# Reading an antibody interface on a four-helix copper-binding protein

A histidine stood out on this target. It sat in a short loop between two glycines, so little flanked it except backbone, while the neighbouring helices carried a mix of glutamates and lysines. An antibody settling here had to deal with a polar ring, exposed backbone and charges of both signs.

The target was a four-helix bundle copper-binding protein from Sphingobacterium, and the binder was an antibody Fv with a heavy and a light chain. The effect of each mutation on binding was a computational judgement, based on how a structure prediction model rated the interface; the structures were computed too, and nothing was measured. Antibody residues are numbered sequentially along each chain.

Target sequence: MAYDELVKRCIDLCQQCETACLTCADACLNEKDIDMLRDCIKTDLECAEICGVTARILALNGDFQKDIVRLCQQLCEACAEECEKHAGHGMEHCEACAKACRACAEACKKLVA

Starting design: VH: QVQLQQSRAELARPGASVKMSCKASGYTSTNSIIQWVKQRPGQALEWIGYINIKTGYTKNNQKFKDKATLTADKSSSTAYMQLSSLTSDDSAVYYCARYADDREYWGQGTTLTVSS VL: DIVLTQSPAILSVTPGDSVSLSCRASQSIEFFLHWYQQRSHESPRLLITYTTTLLSGIPSRFSGNGSGTDFTLNINSVETEDFGMYFCQQNYSSNRTFGGGTKLEIK

A model of the two together, with the target as the first chain:
Amino acid sequence: MAYDELVKRCIDLCQQCETACLTCADACLNEKDIDMLRDCIKTDLECAEICGVTARILALNGDFQKDIVRLCQQLCEACAEECEKHAGHGMEHCEACAKACRACAEACKKLVA
Amino acid sequence: QVQLQQSRAELARPGASVKMSCKASGYTSTNSIIQWVKQRPGQALEWIGYINIKTGYTKNNQKFKDKATLTADKSSSTAYMQLSSLTSDDSAVYYCARYADDREYWGQGTTLTVSS
Amino acid sequence: DIVLTQSPAILSVTPGDSVSLSCRASQSIEFFLHWYQQRSHESPRLLITYTTTLLSGIPSRFSGNGSGTDFTLNINSVETEDFGMYFCQQNYSSNRTFGGGTKLEIK
Repeated sequence: MAYDELVKRCIDLCQQCETACLTCADACLNEKDIDMLRDCIKTDLECAEICGVTARILALNGDFQKDIVRLCQQLCEACAEECEKHAGHGMEHCEACAKACRACAEACKKLVA
Repeated sequence: QVQLQQSRAELARPGASVKMSCKASGYTSTNSIIQWVKQRPGQALEWIGYINIKTGYTKNNQKFKDKATLTADKSSSTAYMQLSSLTSDDSAVYYCARYADDREYWGQGTTLTVSS
Repeated sequence: DIVLTQSPAILSVTPGDSVSLSCRASQSIEFFLHWYQQRSHESPRLLITYTTTLLSGIPSRFSGNGSGTDFTLNINSVETEDFGMYFCQQNYSSNRTFGGGTKLEIK
């Protein structure tokens, strides 16, 4: 896949991941007992921030775009791992967020490979 | 009245493959995650992985990444697990489980015997 | 992998006794510790999630406590239906693991 196509895909997946993470954080806050979800909420919010910035820097063709994409990959992987802990416990919003984070992380990985 | 019905016991030879099933019924929860667990006689449980029946998304224990393949049929609410390149170490009871409504439901188990 | 060590291996009690079962993790798993019961010839049954949370339909005589590396399942006034195997399980890491179990048997 050409670099420009990889960039367009990465932007799209970062925007989707940002939305999925914010949606998951809100859904976690509506659970009956949020104490076991505190780390999930925090990683959702962190991942949403880095995904939003990454998409914007890529759209600007920024000079440091590959550096921020590497960080975005790491944060998406961490968010996915945290969310996957809860997927087997009836929280489908956590599974959906993990799926979005894994897709975004893979796109980031390909872009900087 | 959630039920998980697993397929019949399997007898297989080393090197073969088997595919077992876990059909969910009696509940229309939005939660579609099915977990798979292995238990050898007299031993602890081992987590294999999970699959979301609606989306096909899987997460596998790294130990089983080349041994177990998780698939699903959304229309029949059935999860499948295929075990490949069978050895005697694969002889065990295999369970599926589903969490819903603050409870965890388990299938009855499928016994796999691998013998020469 | 995170190793969960359960003790004792066998616990013999009379109905009505109160007991504590131990699970120790090889590293901190925070509160990501779950307890299962398995009666003879039955599928496992989840009792407690996240160290302390009783699942729906589980008798209040079961309780859990602990954090980090040391966890306890308590059964107040054991009933005849409580005999069987008890396993702890962690999902702190990507590779979820189970303990080796404690057999609760009638004295």

The histidine is target His89, flanked by Gly88 and Gly90. In the starting model, heavy Tyr99 packed against it and light Asn91 hydrogen-bonded to it. Each design below was compared with the parent, meaning the best design so far, which at first was the starting design.

## Heavy T30R

Heavy Thr30, in CDR-H1, made only marginal contact with target Glu92. The mutation put a long, positively charged side chain near that acid. This design was predicted to impair binding, so the parent stayed as it was. The model could not place Arg30 with confidence, so the contacts do not explain the result. Opposite charges nearby did not guarantee a modelled salt bridge.

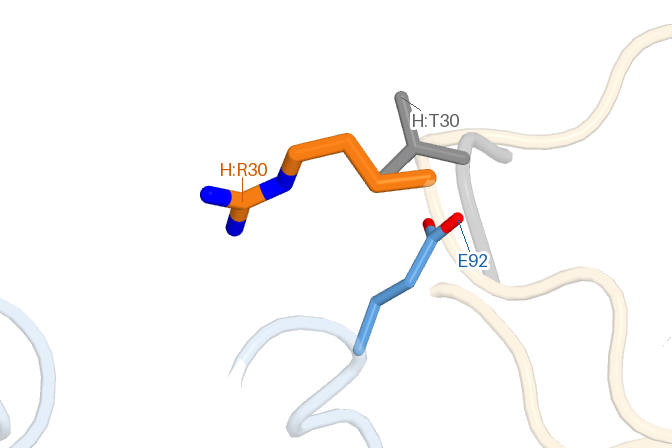
Heavy T30R near target Glu92, with the old side chain in gray, the new one in orange and the target residue in blue. In every panel, a dashed line is a polar contact in that particular model; the text follows the consensus of the predictions, so the two can differ.

## Heavy S32Q

Also in CDR-H1, heavy Ser32 hydrogen-bonded to target Glu92 through its own backbone, not its side chain. Gln kept the position polar but made it longer. Binding was predicted to be impaired, and the parent was kept. No reliable position emerged for Gln32. The extra length may have been hard to accommodate, though that is only an inference.

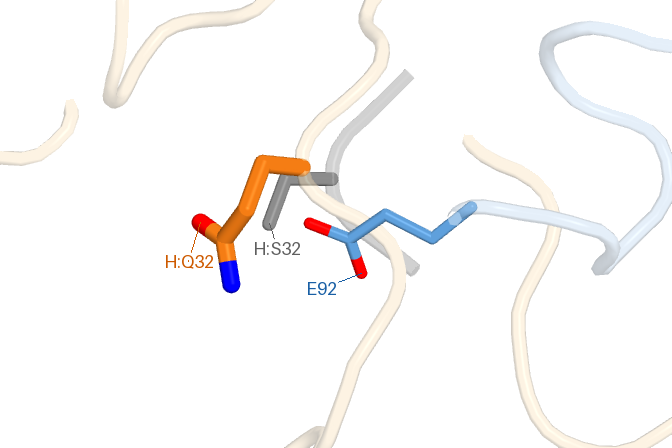
Heavy S32Q near target Glu92.

## Heavy Y57V

Heavy Tyr57, in CDR-H2, hydrogen-bonded to target Glu84 and packed against Glu95 and Lys99. Val replaced this large, partly polar ring with a small greasy side chain. The design was predicted to impair binding and was not carried forward. The new residue's contacts could not be modelled with confidence, but Val has neither an aromatic ring nor a hydroxyl, which probably left the charged surface less well covered.

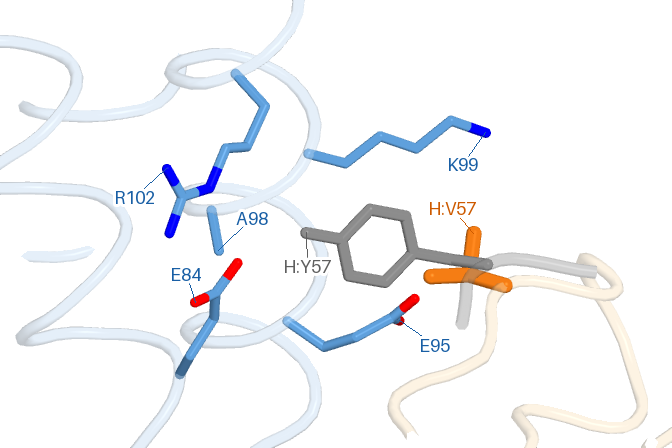
Heavy Y57V with target Glu84, Glu95, Ala98, Lys99 and Arg102.

## Light Y50I

Light Tyr50, in CDR-L2, packed on target Met36 and His86 and hydrogen-bonded to His86. Ile remained hydrophobic but lost the ring and its hydroxyl. Again the prediction was impaired binding, and the parent did not change. Where Ile50 would sit was uncertain in the model. The likely cost was the broad aromatic surface that had covered the methionine and histidine.

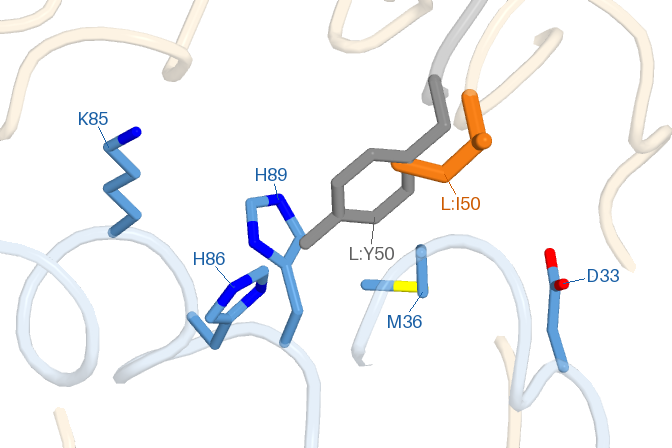
Light Y50I with target Asp33, Met36, Lys85, His86 and His89.

## Heavy K59M + light F31L + light F32K

This design changed three positions at once. Heavy Lys59 in CDR-H2 packed on target Glu84 and formed a salt bridge with it, though it also lay near the like-charged Arg102. In CDR-L1, light Phe31 packed on Met36, and light Phe32 packed on Lys85 and His86. Taken together, the mutations were predicted to impair binding, and the parent was retained. None of the three new side chains was placed confidently. Losing a positive charge beside Glu84 and adding one beside Lys85 could both have hurt, but the design cannot divide the blame.

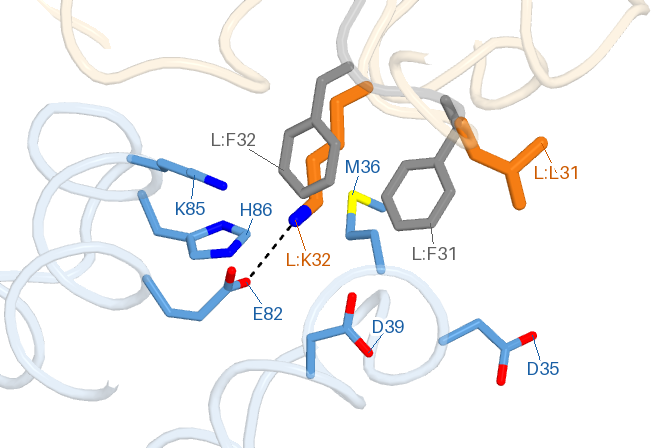
Light F31L and F32K with target Asp35, Met36, Asp39, Glu82, Lys85 and His86.

## Light R96Y

Light Arg96, in CDR-L3, reached the backbone of target Glu84 with a hydrogen bond and did little else. Tyr exchanged its charge for an aromatic ring with a hydroxyl. This design was predicted to improve binding by a large margin, and it became the new parent.

Tyr96 hydrogen-bonded to the backbone of Glu84, Lys85 and Gly88, and packed on Lys85, Gly88 and His89. Nearby, heavy Gln35 and heavy Tyr50 gained packing on Gly88, and Tyr50 also hydrogen-bonded to the backbone of Glu84. Two bonds were lost, from light Tyr50 to His86 and from light Asn91 to His89. A ring that can both pack and hydrogen-bond probably suited this stretch of exposed backbone better than a charged chain.

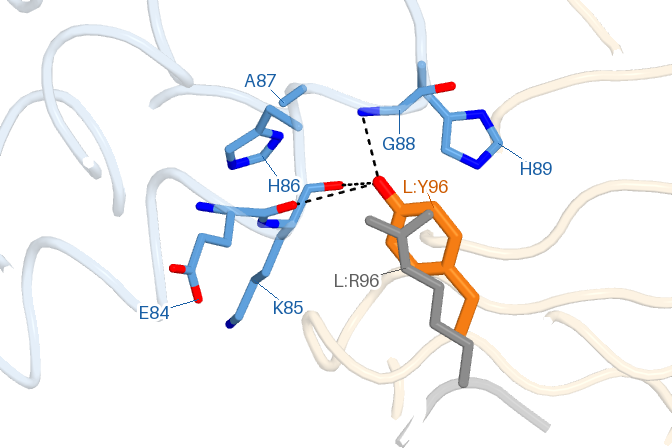
Light R96Y with target Glu84, Lys85, His86, Ala87, Gly88 and His89.

## Light S93T

Light Ser93, in CDR-L3, grazed target Glu81 and Lys85. Thr added one methyl group and kept the hydroxyl. Predicted binding was essentially unchanged, so the parent stayed. Thr93 made the same slight contacts, as might be expected of so small a change at the margin of the interface.

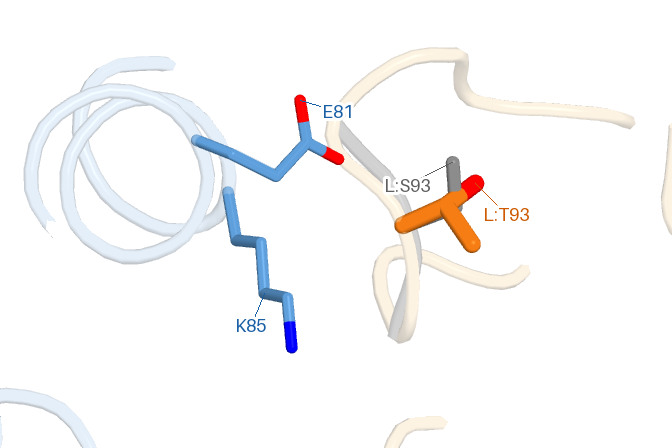
Light S93T with target Glu81 and Lys85.

## Heavy T30N + heavy Y57R + light S93Q

Of these three positions, heavy Tyr57 had the most to lose: in the current parent it hydrogen-bonded to target Glu84 and packed on Glu95, Ala98 and Lys99. Heavy Thr30 and light Ser93 had only slight contacts, with Glu92 and with Glu81 and Lys85 respectively. The combination was predicted to impair binding and was set aside.

Arg57 formed a salt bridge with Glu95 and packed on Lys99, while Asn30 and Gln93 touched the target as lightly as before. Light Tyr50 regained contact with His86, but heavy Tyr50 lost its packing on Gly88. One possible reason is that the new salt bridge did not make up for the lost aromatic ring at position 57, although the other two mutations were not tested apart here.

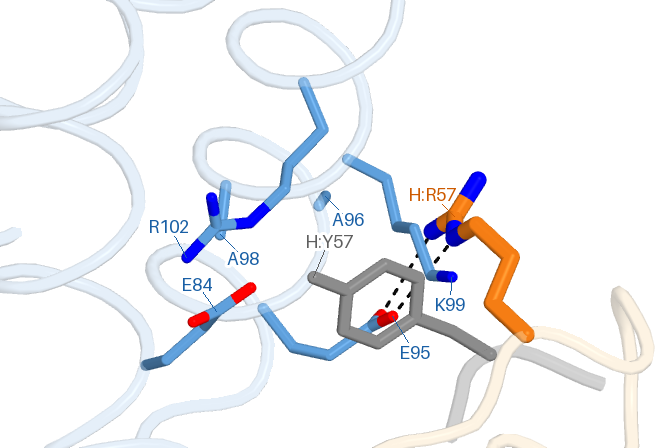
Heavy Y57R with target Glu84, Glu95, Ala96, Ala98, Lys99 and Arg102.

## Heavy N52F

Heavy Asn52, in CDR-H2, hydrogen-bonded to target Glu95 and packed on it. Phe gave up that polarity for a large hydrophobic ring. Predicted binding came out about level, and the parent was kept. Phe52 packed on Ala87, Glu92 and Glu95, while the backbone hydrogen bond from heavy Ser32 to Glu92 disappeared. Wider packing may simply have offset the lost polar contacts.

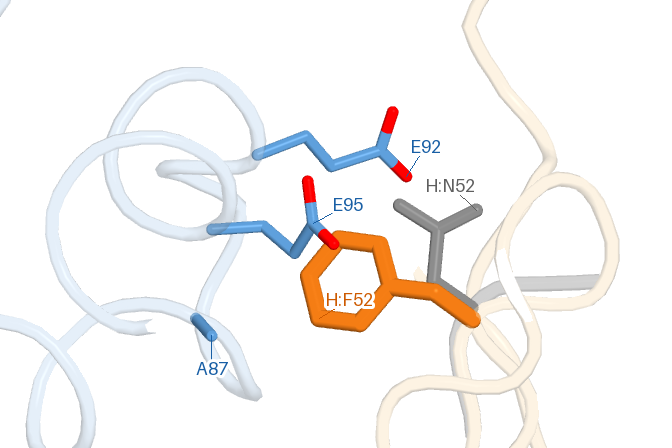
Heavy N52F with target Ala87, Glu92 and Glu95.

## Light Q89S

Light Gln89, in CDR-L3, hydrogen-bonded to target His89. Ser was still polar but considerably shorter. The swap was predicted to make little difference, and the parent went forward unaltered. Ser89 had no lasting contact with the target, presumably because it was too short to reach. That single bond to the histidine therefore seemed to contribute little.

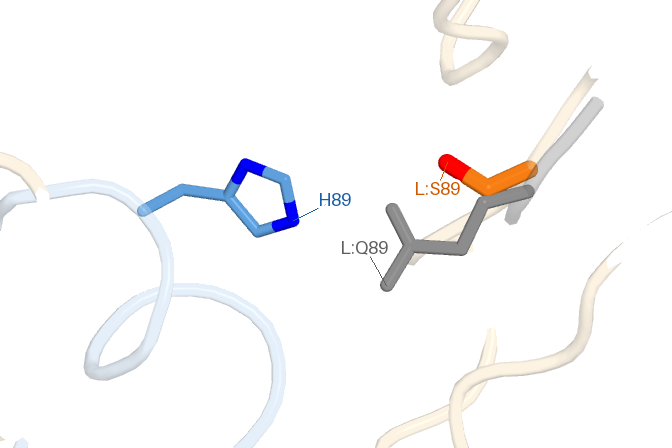
Light Q89S with target His89.

## Light Y96L

This mutation returned to light position 96, where Tyr hydrogen-bonded to the backbone of target Glu84, Lys85 and Gly88 and packed on Lys85, Gly88 and His89. Leu was hydrophobic but neither aromatic nor polar. It was predicted to impair binding relative to the parent, which remained in place. Leu96 held no stable contact with the target, and heavy Tyr50 and heavy Lys59 lost packing on Gly88 and Glu84. The likely lesson was that greasiness alone could not replace a ring that also hydrogen-bonds.

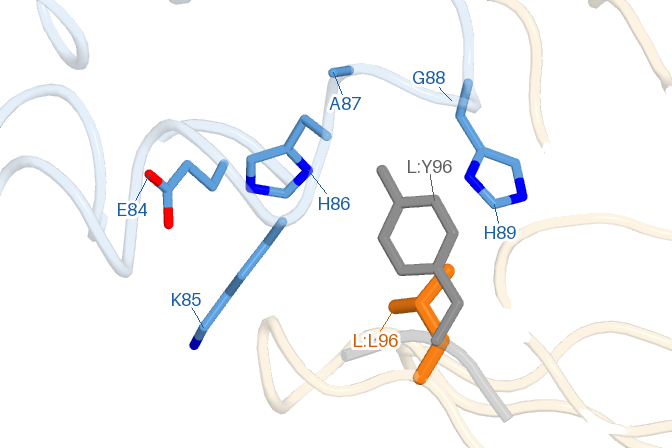
Light Y96L with target Glu84, Lys85, His86, Ala87, Gly88 and His89.

## Heavy Y57L

Heavy Tyr57 still bonded to target Glu84 and packed on Glu95, Ala98 and Lys99. Leu offered more hydrophobic bulk than Val, but no ring or hydroxyl. The design was predicted to impair binding severely, and the parent held. Leu57 kept its packing on Glu95 and Lys99 but lost Ala98 and the hydrogen bond to Glu84. As with Val and Arg, the missing aromatic ring was a plausible cause.

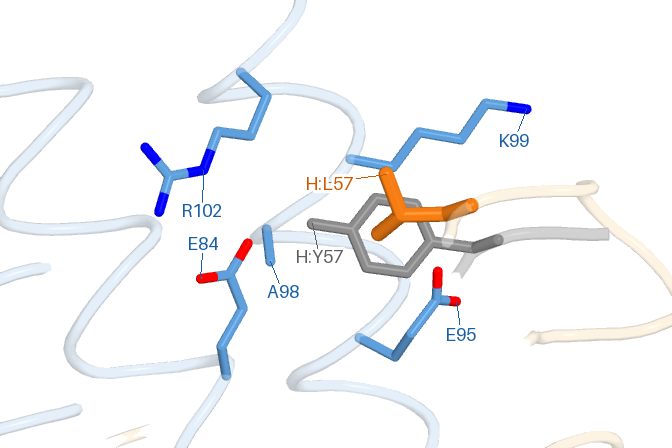
Heavy Y57L with target Glu84, Glu95, Ala98, Lys99 and Arg102.

## Heavy Y50M

Heavy Tyr50, in CDR-H2, hydrogen-bonded to the backbone of target Glu84 and packed on Ala87 and Gly88. Met was long and flexible, without a ring or hydroxyl. This design was predicted to impair binding, leaving the parent in place. Met50 packed only on Ala87. Light Tyr50 gained contacts with His86 and His89, but these evidently did not compensate for what was probably a loss of aromatic, partly polar surface.

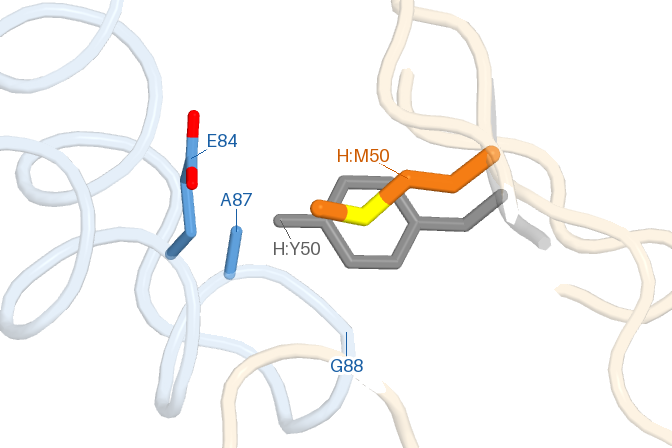
Heavy Y50M with target Glu84, Ala87 and Gly88.

## Light N91S

Light Asn91, in CDR-L3, hydrogen-bonded to the backbone of target Lys85 and packed on His89. Ser was smaller but still polar. The design was predicted to improve binding and became the parent.

Ser91 kept the bond to the Lys85 backbone and packed on Lys85 instead of His89. Around it, light Tyr50 regained its hydrogen bond to His86, light Phe32 packed on Lys85, and heavy Tyr50 packed on Glu95. In exchange, heavy Tyr50 lost its contacts with Glu84 and Gly88, and heavy Tyr57 lost its hydrogen bond to Glu84. The smaller side chain may have given its neighbours room to shift, but such a mixed exchange does not fully explain the gain.

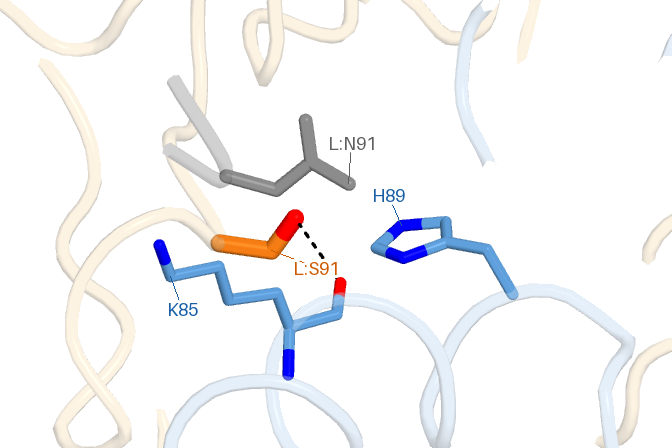
Light N91S with target Lys85 and His89.

## Heavy S29K + heavy T30R + light E30K

All three mutations added positive charge in the first CDR loops. Heavy Ser29 had no steady contact, heavy Thr30 brushed target Glu92, and light Glu30 lay close to the like-charged Asp39. Together they were predicted to improve binding, and this design became the parent.

Light Lys30 formed a salt bridge with Asp39. Heavy Lys29 still had no steady contact, and Arg30 touched Glu92 only lightly. Replacing a repulsive pair with an attractive one is the clearest explanation, but the three mutations were never separated in this background.

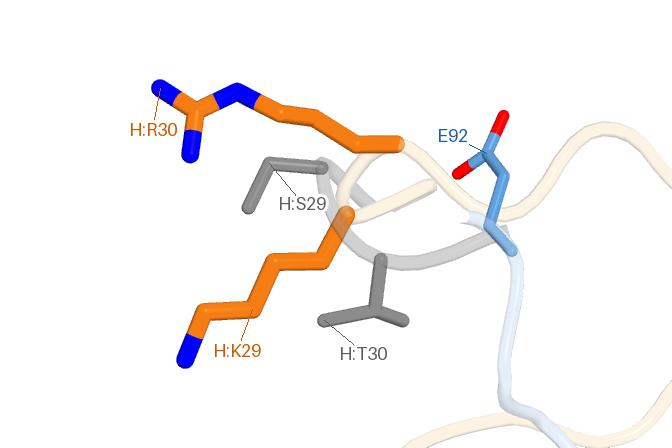
Heavy S29K and T30R near target Glu92.

## Light F32S

Light Phe32 packed on target Lys85 and His86. Ser was small and polar. The mutation was predicted to impair binding by a wide margin, and the parent was kept. Ser32 made no steady contact, and light Ser91 lost its contacts with Lys85, even as heavy Tyr50 and heavy Tyr57 regained theirs with Glu84. Loss of a large hydrophobic ring was the likely cause.

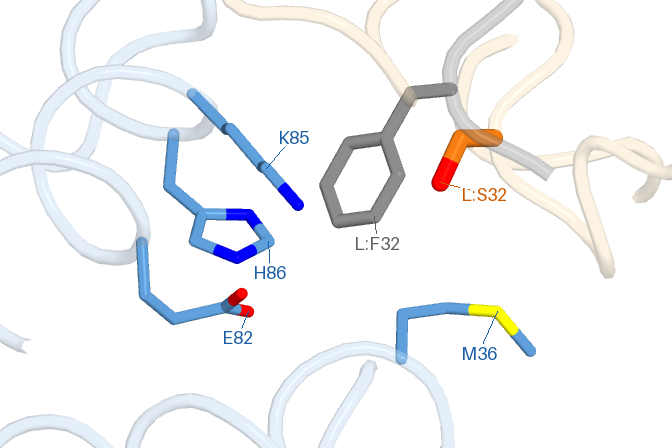
Light F32S with target Met36, Glu82, Lys85 and His86.

## Heavy Q35T + light Y50T + light T53L

Heavy Gln35, in CDR-H1, hydrogen-bonded to the backbone of target Gly88 and packed on that residue. Light Tyr50 packed on Met36 and His86 and bonded to His86, while light Thr53 only skimmed Met36. Binding was predicted to be far worse with all three changed, and the parent stayed.

Thr35 had only slight contact with Gly88, Thr50 kept Met36 but lost His86, and Leu53 shifted to a glancing contact with Asp33. Two well-engaged side chains had become smaller, which probably mattered, but their shares cannot be separated.

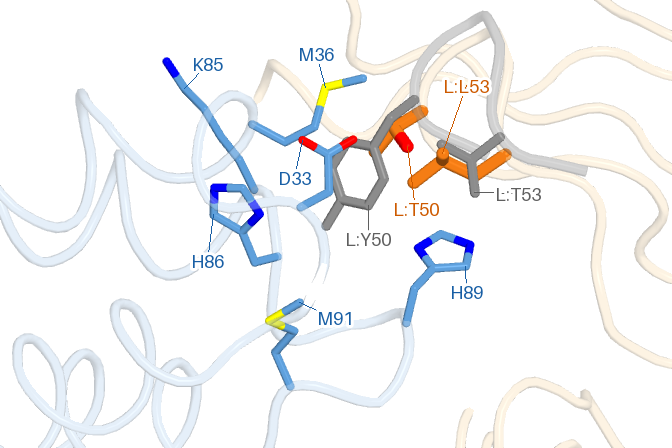
Light Y50T and T53L with target Asp33, Met36, Lys85, His86, His89 and Met91.

## Light Y92R

Light Tyr92, in CDR-L3, packed on target Lys85. Arg brought a positive charge to the same place. The design was predicted to impair binding strongly and was not adopted. Arg92 lay close to Lys85, where like charges repel. New contacts from heavy Lys59 to Glu84 and from light Ser94 to Glu81 did not rescue it.

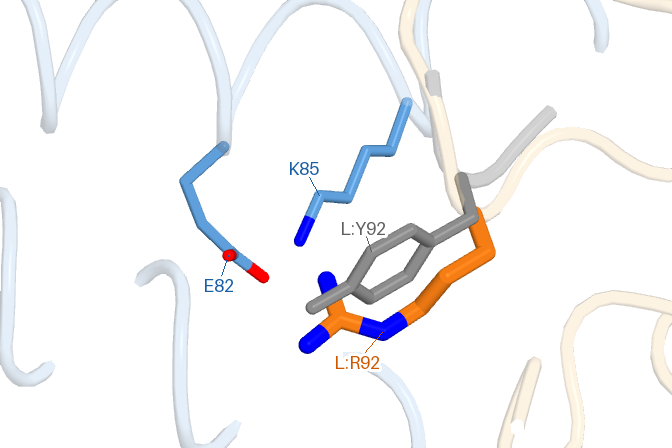
Light Y92R with target Glu82 and Lys85.

## The final design

The best design was therefore the parent that came out of heavy S29K + heavy T30R + light E30K. It also carried light R96Y and light N91S, and was predicted to bind far better than the starting design.

Final design: VH: QVQLQQSRAELARPGASVKMSCKASGYTKRNSIIQWVKQRPGQALEWIGYINIKTGYTKNNQKFKDKATLTADKSSSTAYMQLSSLTSDDSAVYYCARYADDREYWGQGTTLTVSS VL: DIVLTQSPAILSVTPGDSVSLSCRASQSIKFFLHWYQQRSHESPRLLITYTTTLLSGIPSRFSGNGSGTDFTLNINSVETEDFGMYFCQQSYSSNYTFGGGTKLEIK

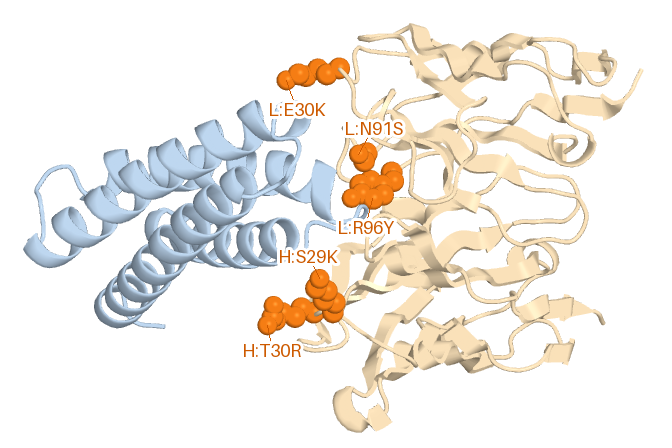
The whole final complex, with the target in pale blue, the binder in pale orange and the side chains that differ from the start as orange spheres.

## What this target wants from a binder

The predictions favor aromatic side chains at the core of the site. Light position 96 wants Tyr, which packs near the Gly88 loop and hydrogen-bonds to its backbone; Arg and Leu both scored lower. Heavy 57 also favors Tyr over Val or Leu, and Arg did no better in a combination. Heavy 50 favors Tyr over Met. Light 32 wants Phe against Lys85 and His86, since Ser was costly. Light 50 favors Tyr over Ile, with Thr pointing the same way only in a combination.

Around Lys85, the predictions favor a small polar residue at light 91 and an uncharged ring at light 92, where Arg was costly. Near Asp39, a positive charge at light 30 looks promising, but it was tested only alongside two others. Heavy Arg30 was unfavorable alone in the starting design yet present in the final one, so its own value remains unclear. Heavy Gln35, heavy Lys59 and light Phe31 make sensible contacts, but were changed only in combinations.

Some positions seem forgiving: heavy 52 accepted Phe, light 89 accepted Ser and light 93 accepted Thr. The main things to avoid are positive charge against Lys85, and small or purely aliphatic replacements for the central aromatics. Individual hydrogen bonds deserve less faith, because several came and went without predicted binding following them.